Mutating a minibinder against NusB

The target is the transcription antitermination protein NusB from Crenobacter cavernae.

Target sequence: MKTARRRAREFAVQGIYEWQLNPDRPASQIEKHLRENDYFAKADEALFRTILYGVLQDAEQLSQQLSQHYERAPSEVSPVERAILLMAALELNKQVETPYPVIINEAIEIAKTFGGTDGHKFVNGVLDKLAVVIRPDEVRQKPRRPQPEPAAAPDAEPDAE

Starting binder: MSGRTEEQMARARALLAFIDELMERLRAAGVSERELKRVSREATDLMWRLVRELDDEAERARR

This is the structural model for those sequences.
């Protein structure tokens, strides 16, 4: 069963994807569309809004952070992969109470759900590098194991602190 | 390469626009709020299956 925070991240990724398709569309209209899904009531609304509005406000800065770690041409990063990366970069920068392994594991699982077969490997590689830059002390103290994504962050744990 | 990505985004954009218009027409026809939300979820799920297939095609093209 999906957690309310997983649902929030998934809806935010959907919203960021829709924004890429129609960049002139206001974030409030994107949110209104997503709320038409009957499962939206099960999502953590505060987390959803933090991610969606934060990404759309800071997309250029977040993209610049991410692009330093791409091992592909930027034109080869799919809109789904870009949406997931922007969501995770936003959380790494602003959701300091969410542990970085949780953020990366969530991004990987969402990439498995919404992206192509191998997209989660690309997402993992980019975010491993980005986490070292954004959260050097946390990464040093709590290194991720080289594991399939479900083992990196135990599911259903509430946000620490 | 970039043309394929732009073409795939154009297809996704057209599908999203179609879903928006469908929802507007159903709402104008008096479809209940409960049914509108169910249709929106099902249509969105179908859109995301298409998006995943497009990403798989792009991955294969990069091989």
């Amino acid at each position: 069963m999906k957690t309310a925070r997983r649902r929030a991240r998934e809806f935010a990724v959907q919203g960021i994807y829709e924004w890429q398709l129609n960049p002139d569309r206001p974030a409030s209209q994107i949110e209104k569309h997503l709320r038409e899904n009957d499962y939206f009531a099960k999502a953590d609304e505060a987390l959803f809004r933090t991610i969606l509005y934060g990404v759309l406000q800071d997309a250029e800065q977040l993209s610049q952070q991410l692009s330093q770690h791409y091992e592909r041409a930027p034109s080869e990063v799919s809109p789904v992969e870009r949406a997931i990366l922007l969501m995770a970069a936003l959380e790494l920068n602003k959701q300091v109470e969410t542990p970085y392994p949780v953020i990366i594991n969530e991004a990987i699982e969402i990439a498995k759900t919404f992206g192509g077969t191998d997209g989660h490997k690309f997402v993992n590689g980019v975010l491993d590098k980005l986490a070292v830059v954004i959260r050097p002390d946390e990464v040093r103290q709590k290194p991720r194991r080289p594991q399939p994504e479900p083992a990196a962050a135990p599911d259903a744990e509430p946000d620490a602190e | 390469m970039s043309g394929r990505t732009e073409e795939q985004m154009a297809r996704a954009r057209a599908l999203l626009a179609f879903i928006d218009e469908l929802m507007e027409r159903l709402r104008a026809a008096g479809v209940s709020e409960r049914e509108l939300k169910r249709v929106s979820r099902e249509a969105t799920d179908l859109m995301w299956r298409l998006v995943r297939e497009l990403d798989d095609e792009a991955e294969r093209a990069r091989r």

Every structure and every change in binding described here is a computational prediction, and none comes from an experiment.

Step 1. We begin with Asp55→Glu in the binder's second helix, and predicted binding is stronger. The aspartate hydrogen-bonds to the target's Ser78 and rests against Val80. Glutamate keeps both contacts, adds a hydrogen bond to the Val80 backbone and reaches Gly115, whose backbone now also bonds to the binder's Arg52. The extra methylene probably places the carboxylate better, despite the target's like-charged Glu81 nearby. This design becomes the parent.

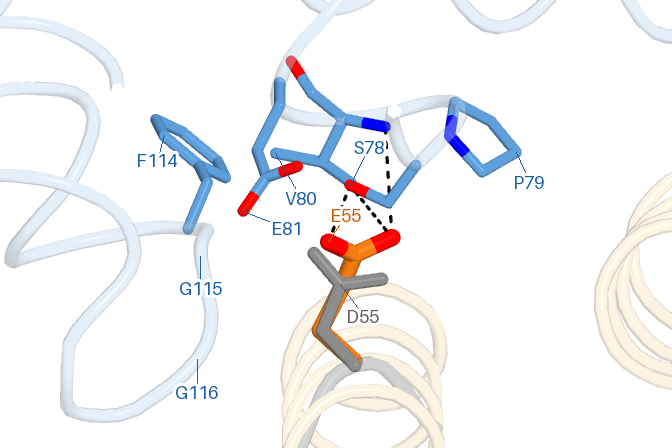
Asp55→Glu beside the target's Ser78, Val80 and Gly115, with the old side chain in gray, the new one in orange and target residues in blue. Here and below, any dashes link polar atoms that lie close in one sampled model; the text counts only contacts that most of the models share.

Step 2. With Leu36→Tyr, Arg41→Phe, Glu55→Tyr and Glu59→Gln, predicted binding is much weaker, and the model cannot place the binder reliably. In the parent, Arg41 forms a salt bridge with the target's Asp38, which phenylalanine cannot do, and Glu59 bonds to the target's backbone from Thr117 to Gly119. Any of the four mutations could contribute, and we keep the parent.

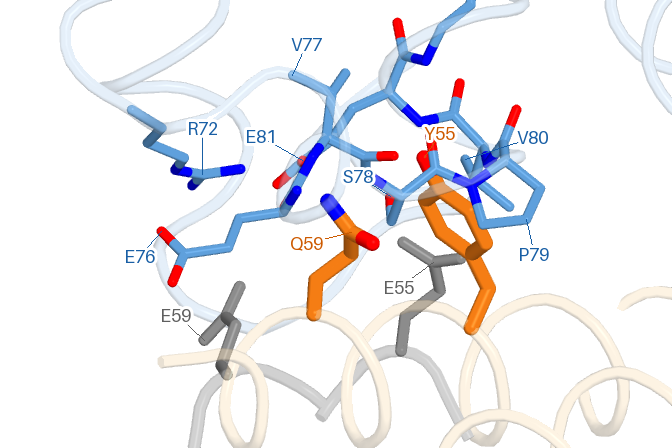
Glu55→Tyr and Glu59→Gln laid onto the parent's pose, near the target's Ser78, Val80 and Glu81.

Step 3. Leu16→Phe, Lys37→Glu, Thr44→Leu and Arg62→Glu give much weaker predicted binding, with no dependable arrangement of the complex. The parent's Lys37 lies against the target's Glu36 and Asp38, and its Arg62 pairs with the target's Glu81. Putting acids beside these acids plausibly causes repulsion, though the other two mutations may matter too.

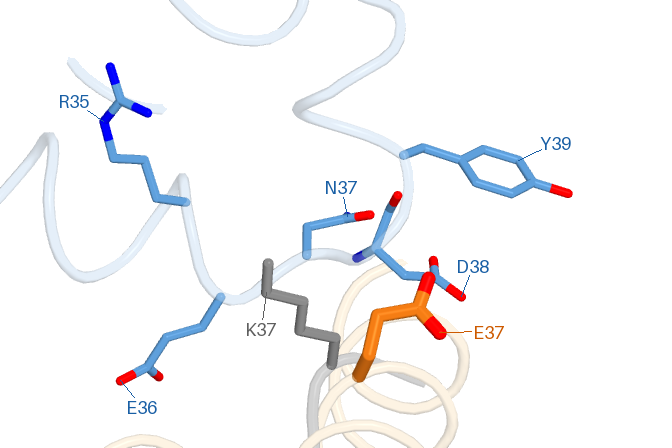
Lys37→Glu laid onto the parent's pose, beside the target's Glu36, Asn37 and Asp38.

Step 4. Next come Met9→Val, Ser40→His, Glu55→Ser and Asp56→Glu, and predicted binding is far weaker. Valine retains the target's Leu21 but lets go of Gln20 and Pro79. Ser55 loses the bonds to the target's Ser78 and Val80, and Glu56 loses the one to the Thr117 backbone. His40 gains a hydrogen bond to the target's His33, apparently too little to compensate.

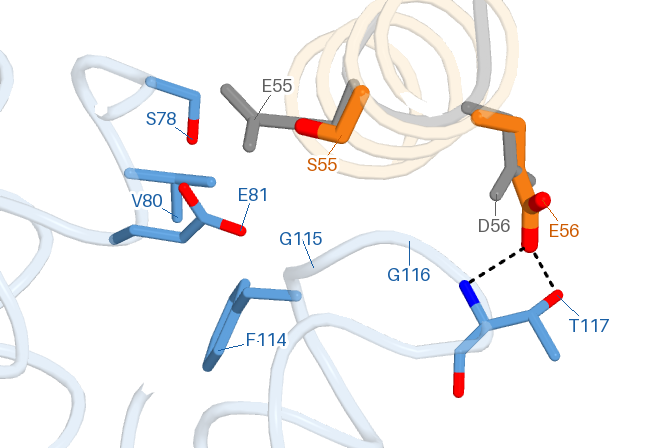
Glu55→Ser and Asp56→Glu with the target's Ser78, Val80, Gly116 and Thr117.

Step 5. Glu55→Tyr on its own makes predicted binding much weaker. The ring lies against the target's Ser78, Phe114 and Gly115, and the tyrosine bonds to Glu81, but the hydrogen bonds to Ser78 and Val80 are gone. Next door, the binder's Asp56 loses the target's Gly116 and the Thr117 backbone. A bulky ring seems to unsettle this polar network.

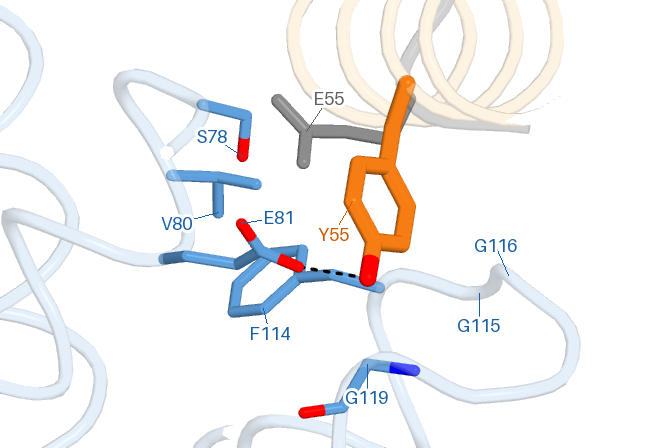
Glu55→Tyr among the target's Ser78, Val80, Glu81, Phe114 and Gly115.

Step 6. In the first helix we try Ala12→Leu, and predicted binding is weaker. Leucine touches the same target residues as alanine, Tyr17 and Leu21. The binder's Arg13 picks up the target's Asn22, but Gln8 loses Pro79 and Leu16 loses Glu18. The larger side chain may be nudging the helix out of place.

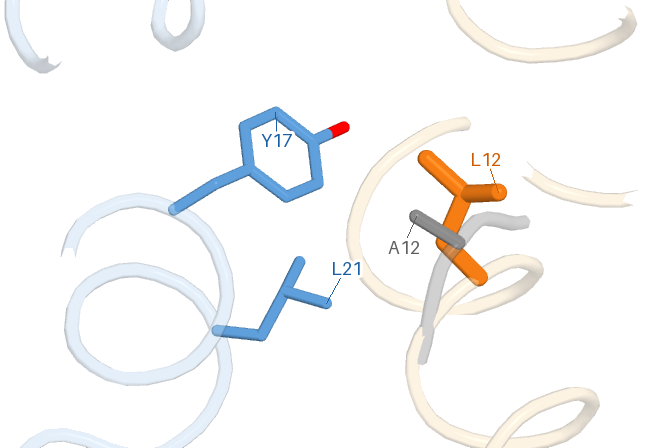
Ala12→Leu facing the target's Tyr17 and Leu21.

Step 7. Combining Gln8→Leu, Arg52→Met, Glu59→Ala and Arg62→Leu leaves predicted binding far weaker and the binder's position uncertain. All four original side chains are polar, and between them they bond to the target's Tyr17, Glu76, Glu81, Gly115 and the Thr117 to Gly119 backbone. Nonpolar replacements cannot supply those bonds, although we cannot tell which loss matters most.

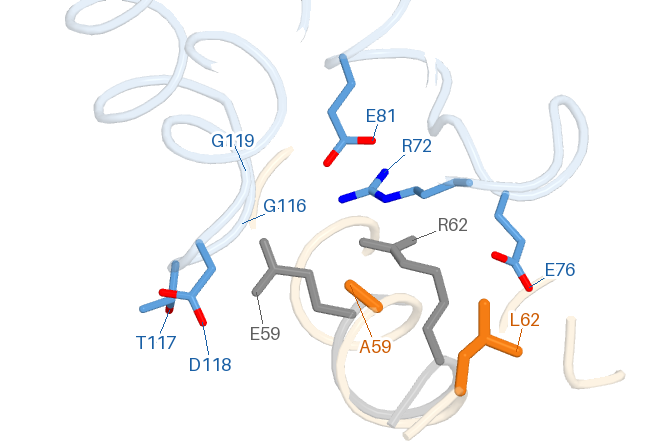
Glu59→Ala and Arg62→Leu laid onto the parent's pose, near the target's Glu76, Glu81 and Thr117 to Gly119.

Step 8. For Gln8→His, Val51→Ile, Glu55→Val and Arg62→Asn, predicted binding is weaker. His8 and Ile51 preserve their predecessors' contacts, including those with the target's Tyr17. Val55, however, trades the bonds to the target's Ser78 and Val80 for a contact with Gly116, and Asn62 holds nothing steadily. These two are the likelier causes, though neither is isolated here.

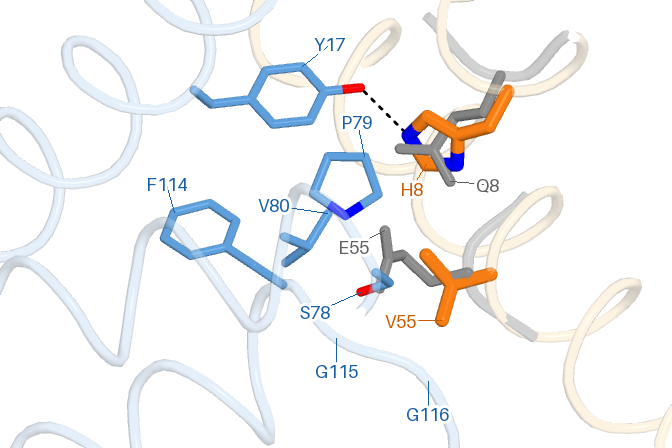
Glu55→Val and Gln8→His with the target's Tyr17, Ser78, Pro79, Val80 and Gly116.

Step 9. Now take Asp20→Ser, Lys37→Arg, Trp48→Met and Arg52→Ile. Predicted binding is much weaker, and no trustworthy complex emerges. The parent's Trp48 sits against the target's Gln14, Tyr17 and Phe114, with Arg52 also on Phe114 and bonded to the Gly115 backbone. Removing both the ring and the hydrogen-bond donor may undermine this patch, but the mutations cannot be separated.

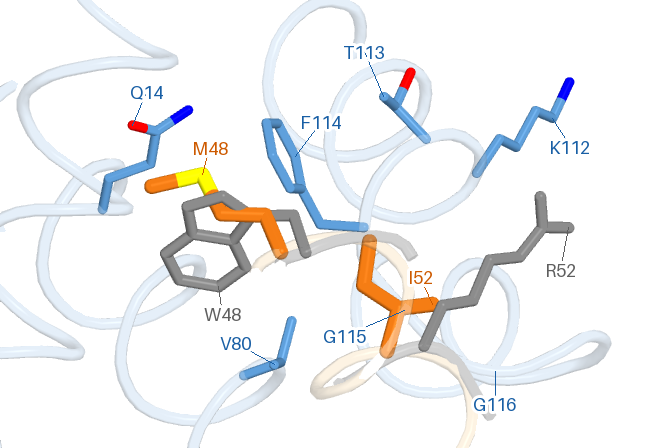
Arg52→Ile and Trp48→Met laid onto the parent's pose, near the target's Gln14, Phe114 and Gly115.

Step 10. Gln8→Asn, Met9→Leu, Met23→Val and Lys37→Tyr lead to far weaker predicted binding, without a convincing placement. The first two shorten side chains that meet the target's Pro79, and the last removes a positive charge beside its Glu36 and Asp38. Either could be costly, but we have no reliable new contacts to check.

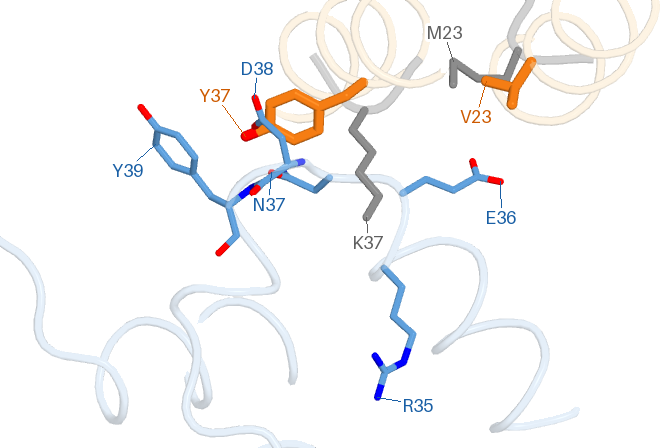
Lys37→Tyr and Met23→Val laid onto the parent's pose, along the target's Arg35 to Tyr39.

Step 11. With the single mutation Gln8→Val, predicted binding is weaker. Glutamine hydrogen-bonds to the target's Tyr17 and touches Pro79. Valine, short and nonpolar, keeps neither contact, and the binder's Glu55 also loses its bond to the target's Val80 backbone. Reach and polarity both appear useful at position 8.

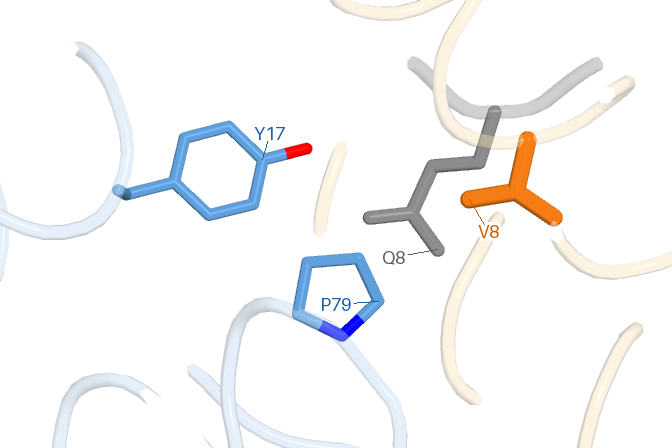
Gln8→Val near the target's Tyr17 and Pro79.

Step 12. Ala12→Gly leaves predicted binding essentially unchanged, so the parent stays. Glycine only grazes the target's Tyr17 and Leu21, which suggests that the alanine methyl adds little. Glu55 again loses its bond to the target's Val80 backbone, so that bond alone is probably not decisive.

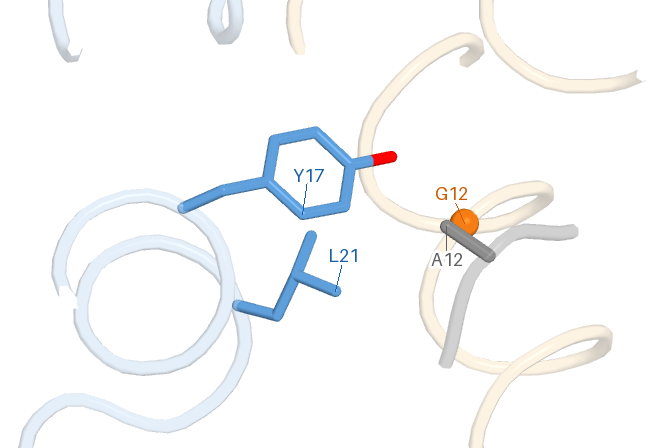
Ala12→Gly opposite the target's Tyr17 and Leu21.

Step 13. We make Thr5→Ile, Glu6→Arg, Asp20→Glu and Trp48→Phe, and predicted binding is stronger. Ile5 extends the threonine's contact with the target's Pro79 to Glu76 and Ser78, while the binder's Ser2 gains a backbone hydrogen bond with the target's Ser75. The longer Glu20 reaches the target's Arg25 for a salt bridge. Phe48 keeps the tryptophan's partners, and Arg6 has no steady partner. The credit belongs to the group, and all four pass into the new parent.

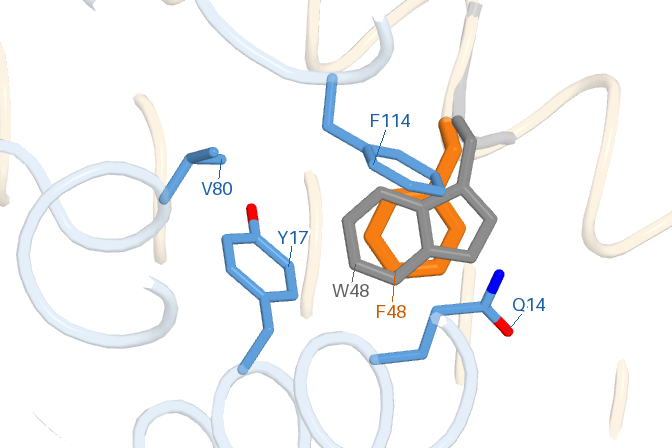
Trp48→Phe with the target's Gln14, Tyr17, Val80 and Phe114.

Step 14. Under Leu16→Phe, Lys37→Glu, Phe48→Arg and Glu59→Arg, predicted binding is much weaker, and the model offers no dependable pose. Arginine at 48 brings charge to the target's Tyr17 and Phe114. At 59 it might seem to suit the target's acidic Glu81 and Asp118, but it cannot accept hydrogen bonds from the backbone as glutamate can. Glu37 again puts an acid beside acids, so there are several suspects.

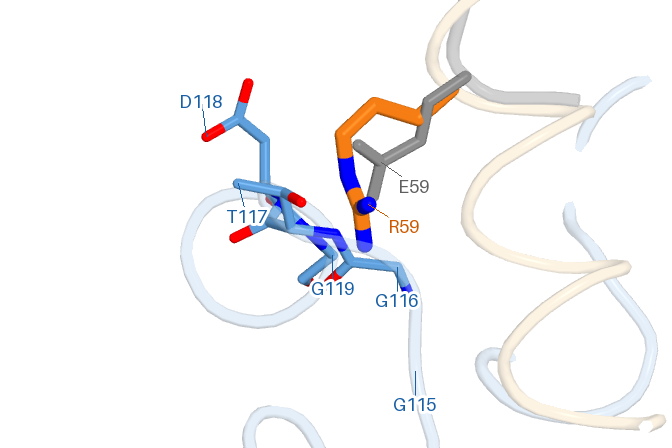
Glu59→Arg laid onto the parent's pose, beside the target's Gly115 to Gly119.

Step 15. The set Met23→Pro, Val39→Thr, Thr44→Ser and Met47→Phe gives stronger predicted binding. Where Met47 only brushes the target's Tyr17, phenylalanine settles against it, a plausible aromatic pairing. Pro23 newly touches the target's Glu36, although proline usually strains a helix. Thr39 and Ser44 make little or no contact. Elsewhere, the binder's Leu16 gains the target's Leu21 and Glu20 gains His33, while Ala12 loses Tyr17. No mutation is isolated, and all four are carried forward as the parent.

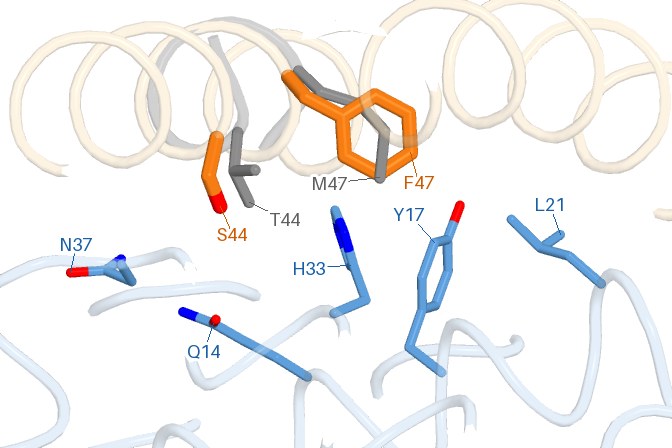
Met47→Phe and Thr44→Ser with the target's Gln14, Tyr17, His33 and Asn37.

Step 16. After Ile5→Arg, Ser40→Trp, Glu55→Gln and Arg62→Glu, predicted binding is far weaker, and the binder docks differently. Trp40 now meets the target's Tyr17 and Leu21 instead of Glu36. Gln55 bonds to the target's Lys2 and Thr113, leaving Ser78 and Val80, while Arg5 and Glu62 find no steady partners. These contacts describe a displaced binder and say little about each mutation.

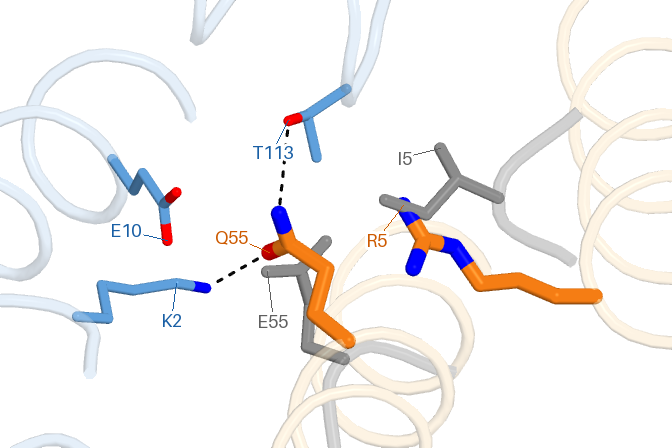
Glu55→Gln and Ile5→Arg with the parent laid onto the new pose, showing the target's Lys2, Glu10 and Thr113.

Step 17. Phe48→Leu alone yields weaker predicted binding. Leucine still touches the target's Gln14 and Phe114 but misses Tyr17. The binder's first helix picks up some contacts, while in the second Lys37 loses the target's Glu36 and its backbone bond to Asp38, and Asp56 loses Gly116. A flat ring seems to span this patch better than a branched aliphatic group.

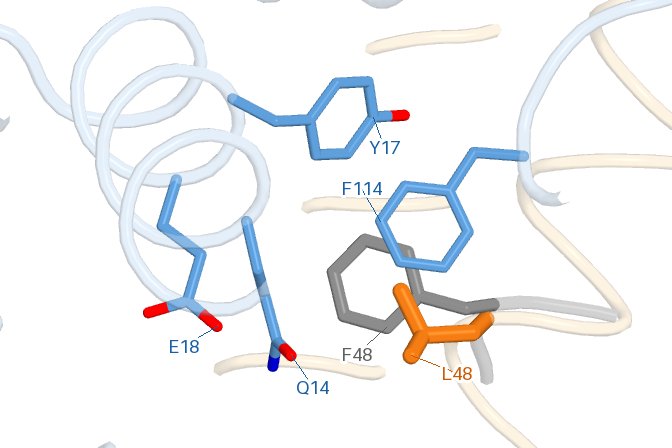
Phe48→Leu beside the target's Gln14, Tyr17 and Phe114.

Step 18. We return to Ala12→Leu on the current parent, and predicted binding is much weaker. Alanine rests on the target's Leu21, whereas the leucine variant adopts another pose in which position 12 has no steady contact. Together with steps 6 and 12, this suggests room for only a small side chain.

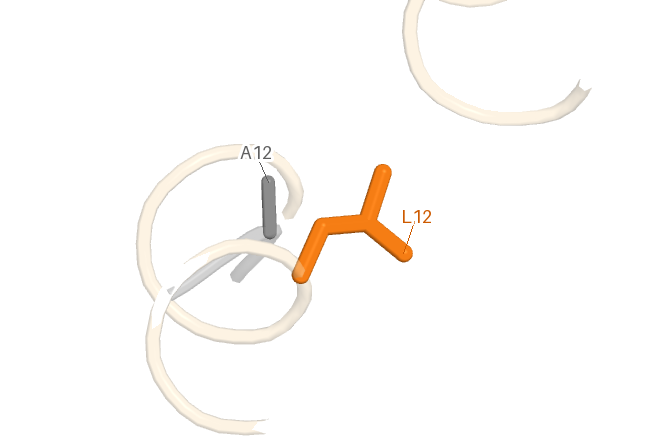
Ala12→Leu with the parent laid onto the new pose, and no target residue near enough to be drawn.

Step 19. With Met1→Gly, Ile5→Tyr, Glu33→Asn and Arg52→Thr, predicted binding is far weaker. Tyr5 spreads along the target's Glu76 to Pro79 and bonds to the Glu76 backbone, Thr52 bonds to the Phe114 backbone, and Asn33 removes a like charge near the target's Glu36. Against that, the binder loses the bonds from Ser2 to the target's Ser75 and from Glu55 to Val80, and Lys37 slips off Glu36. The contacts do not readily explain so large a drop.

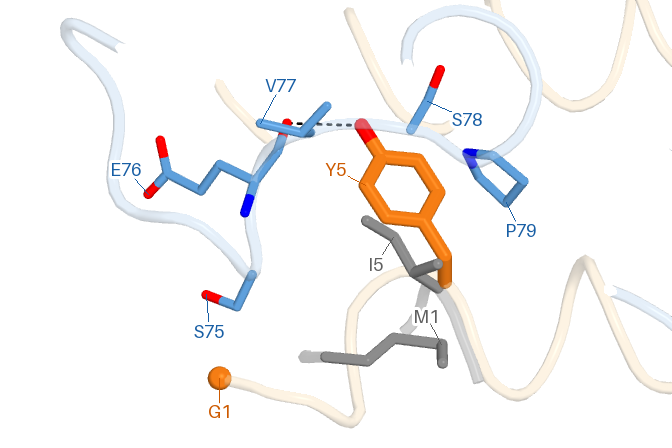
Ile5→Tyr and Met1→Gly along the target's Ser75 to Pro79.

The best design is the parent from step 15, with much stronger predicted binding than the start and a confidently modelled interface. It carries Thr5→Ile, Glu6→Arg, Asp20→Glu, Met23→Pro, Val39→Thr, Thr44→Ser, Met47→Phe, Trp48→Phe and Asp55→Glu.

Final binder: MSGRIREQMARARALLAFIEELPERLRAAGVSERELKRTSREASDLFFRLVRELEDEAERARR

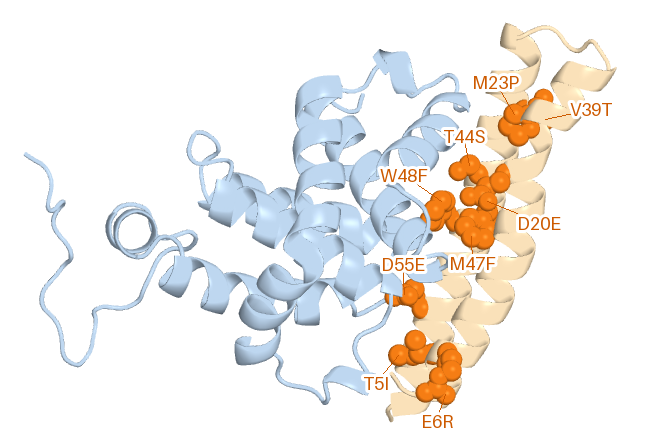
The whole final complex, with the target in pale blue, the binder in pale orange and side chains that differ from the start as orange spheres.

So what does NusB want from a binder? The single mutations give the clearest answers. At binder position 55, the predictions favor glutamate over aspartate or tyrosine, reaching the target's Ser78 and Val80. At 48 they favor an aromatic ring spanning the target's Gln14, Tyr17 and Phe114. Position 12, facing the target's Leu21, should stay small, and position 8 does better with glutamine than valine.

The remaining preferences rest on grouped mutations and modelled contacts, so they are less certain. The predictions favor nonpolar side chains at binder positions 5, 9 and 16, covering the target's Pro79 and Leu21, and Phe47 against its Tyr17. They favor the binder's Asp56 and Glu59 as hydrogen-bond partners for the target's Thr117 to Gly119 loop, with Arg52 beside Phe114. Charges are best matched locally, with the binder's Glu20 at the target's Arg25, and its Arg27, Lys37 and Arg41 around the target's Glu36 and Asp38.

The predictions argue against bulk at binder positions 12 and 55, against losing the ring at 48 and, more tentatively, against acids at 37 and 62. They also caution against removing an acid simply because another lies nearby, since the binder's Glu55 and Glu59 both sit close to target acids and still hold the hydrogen-bond network at that end of the interface.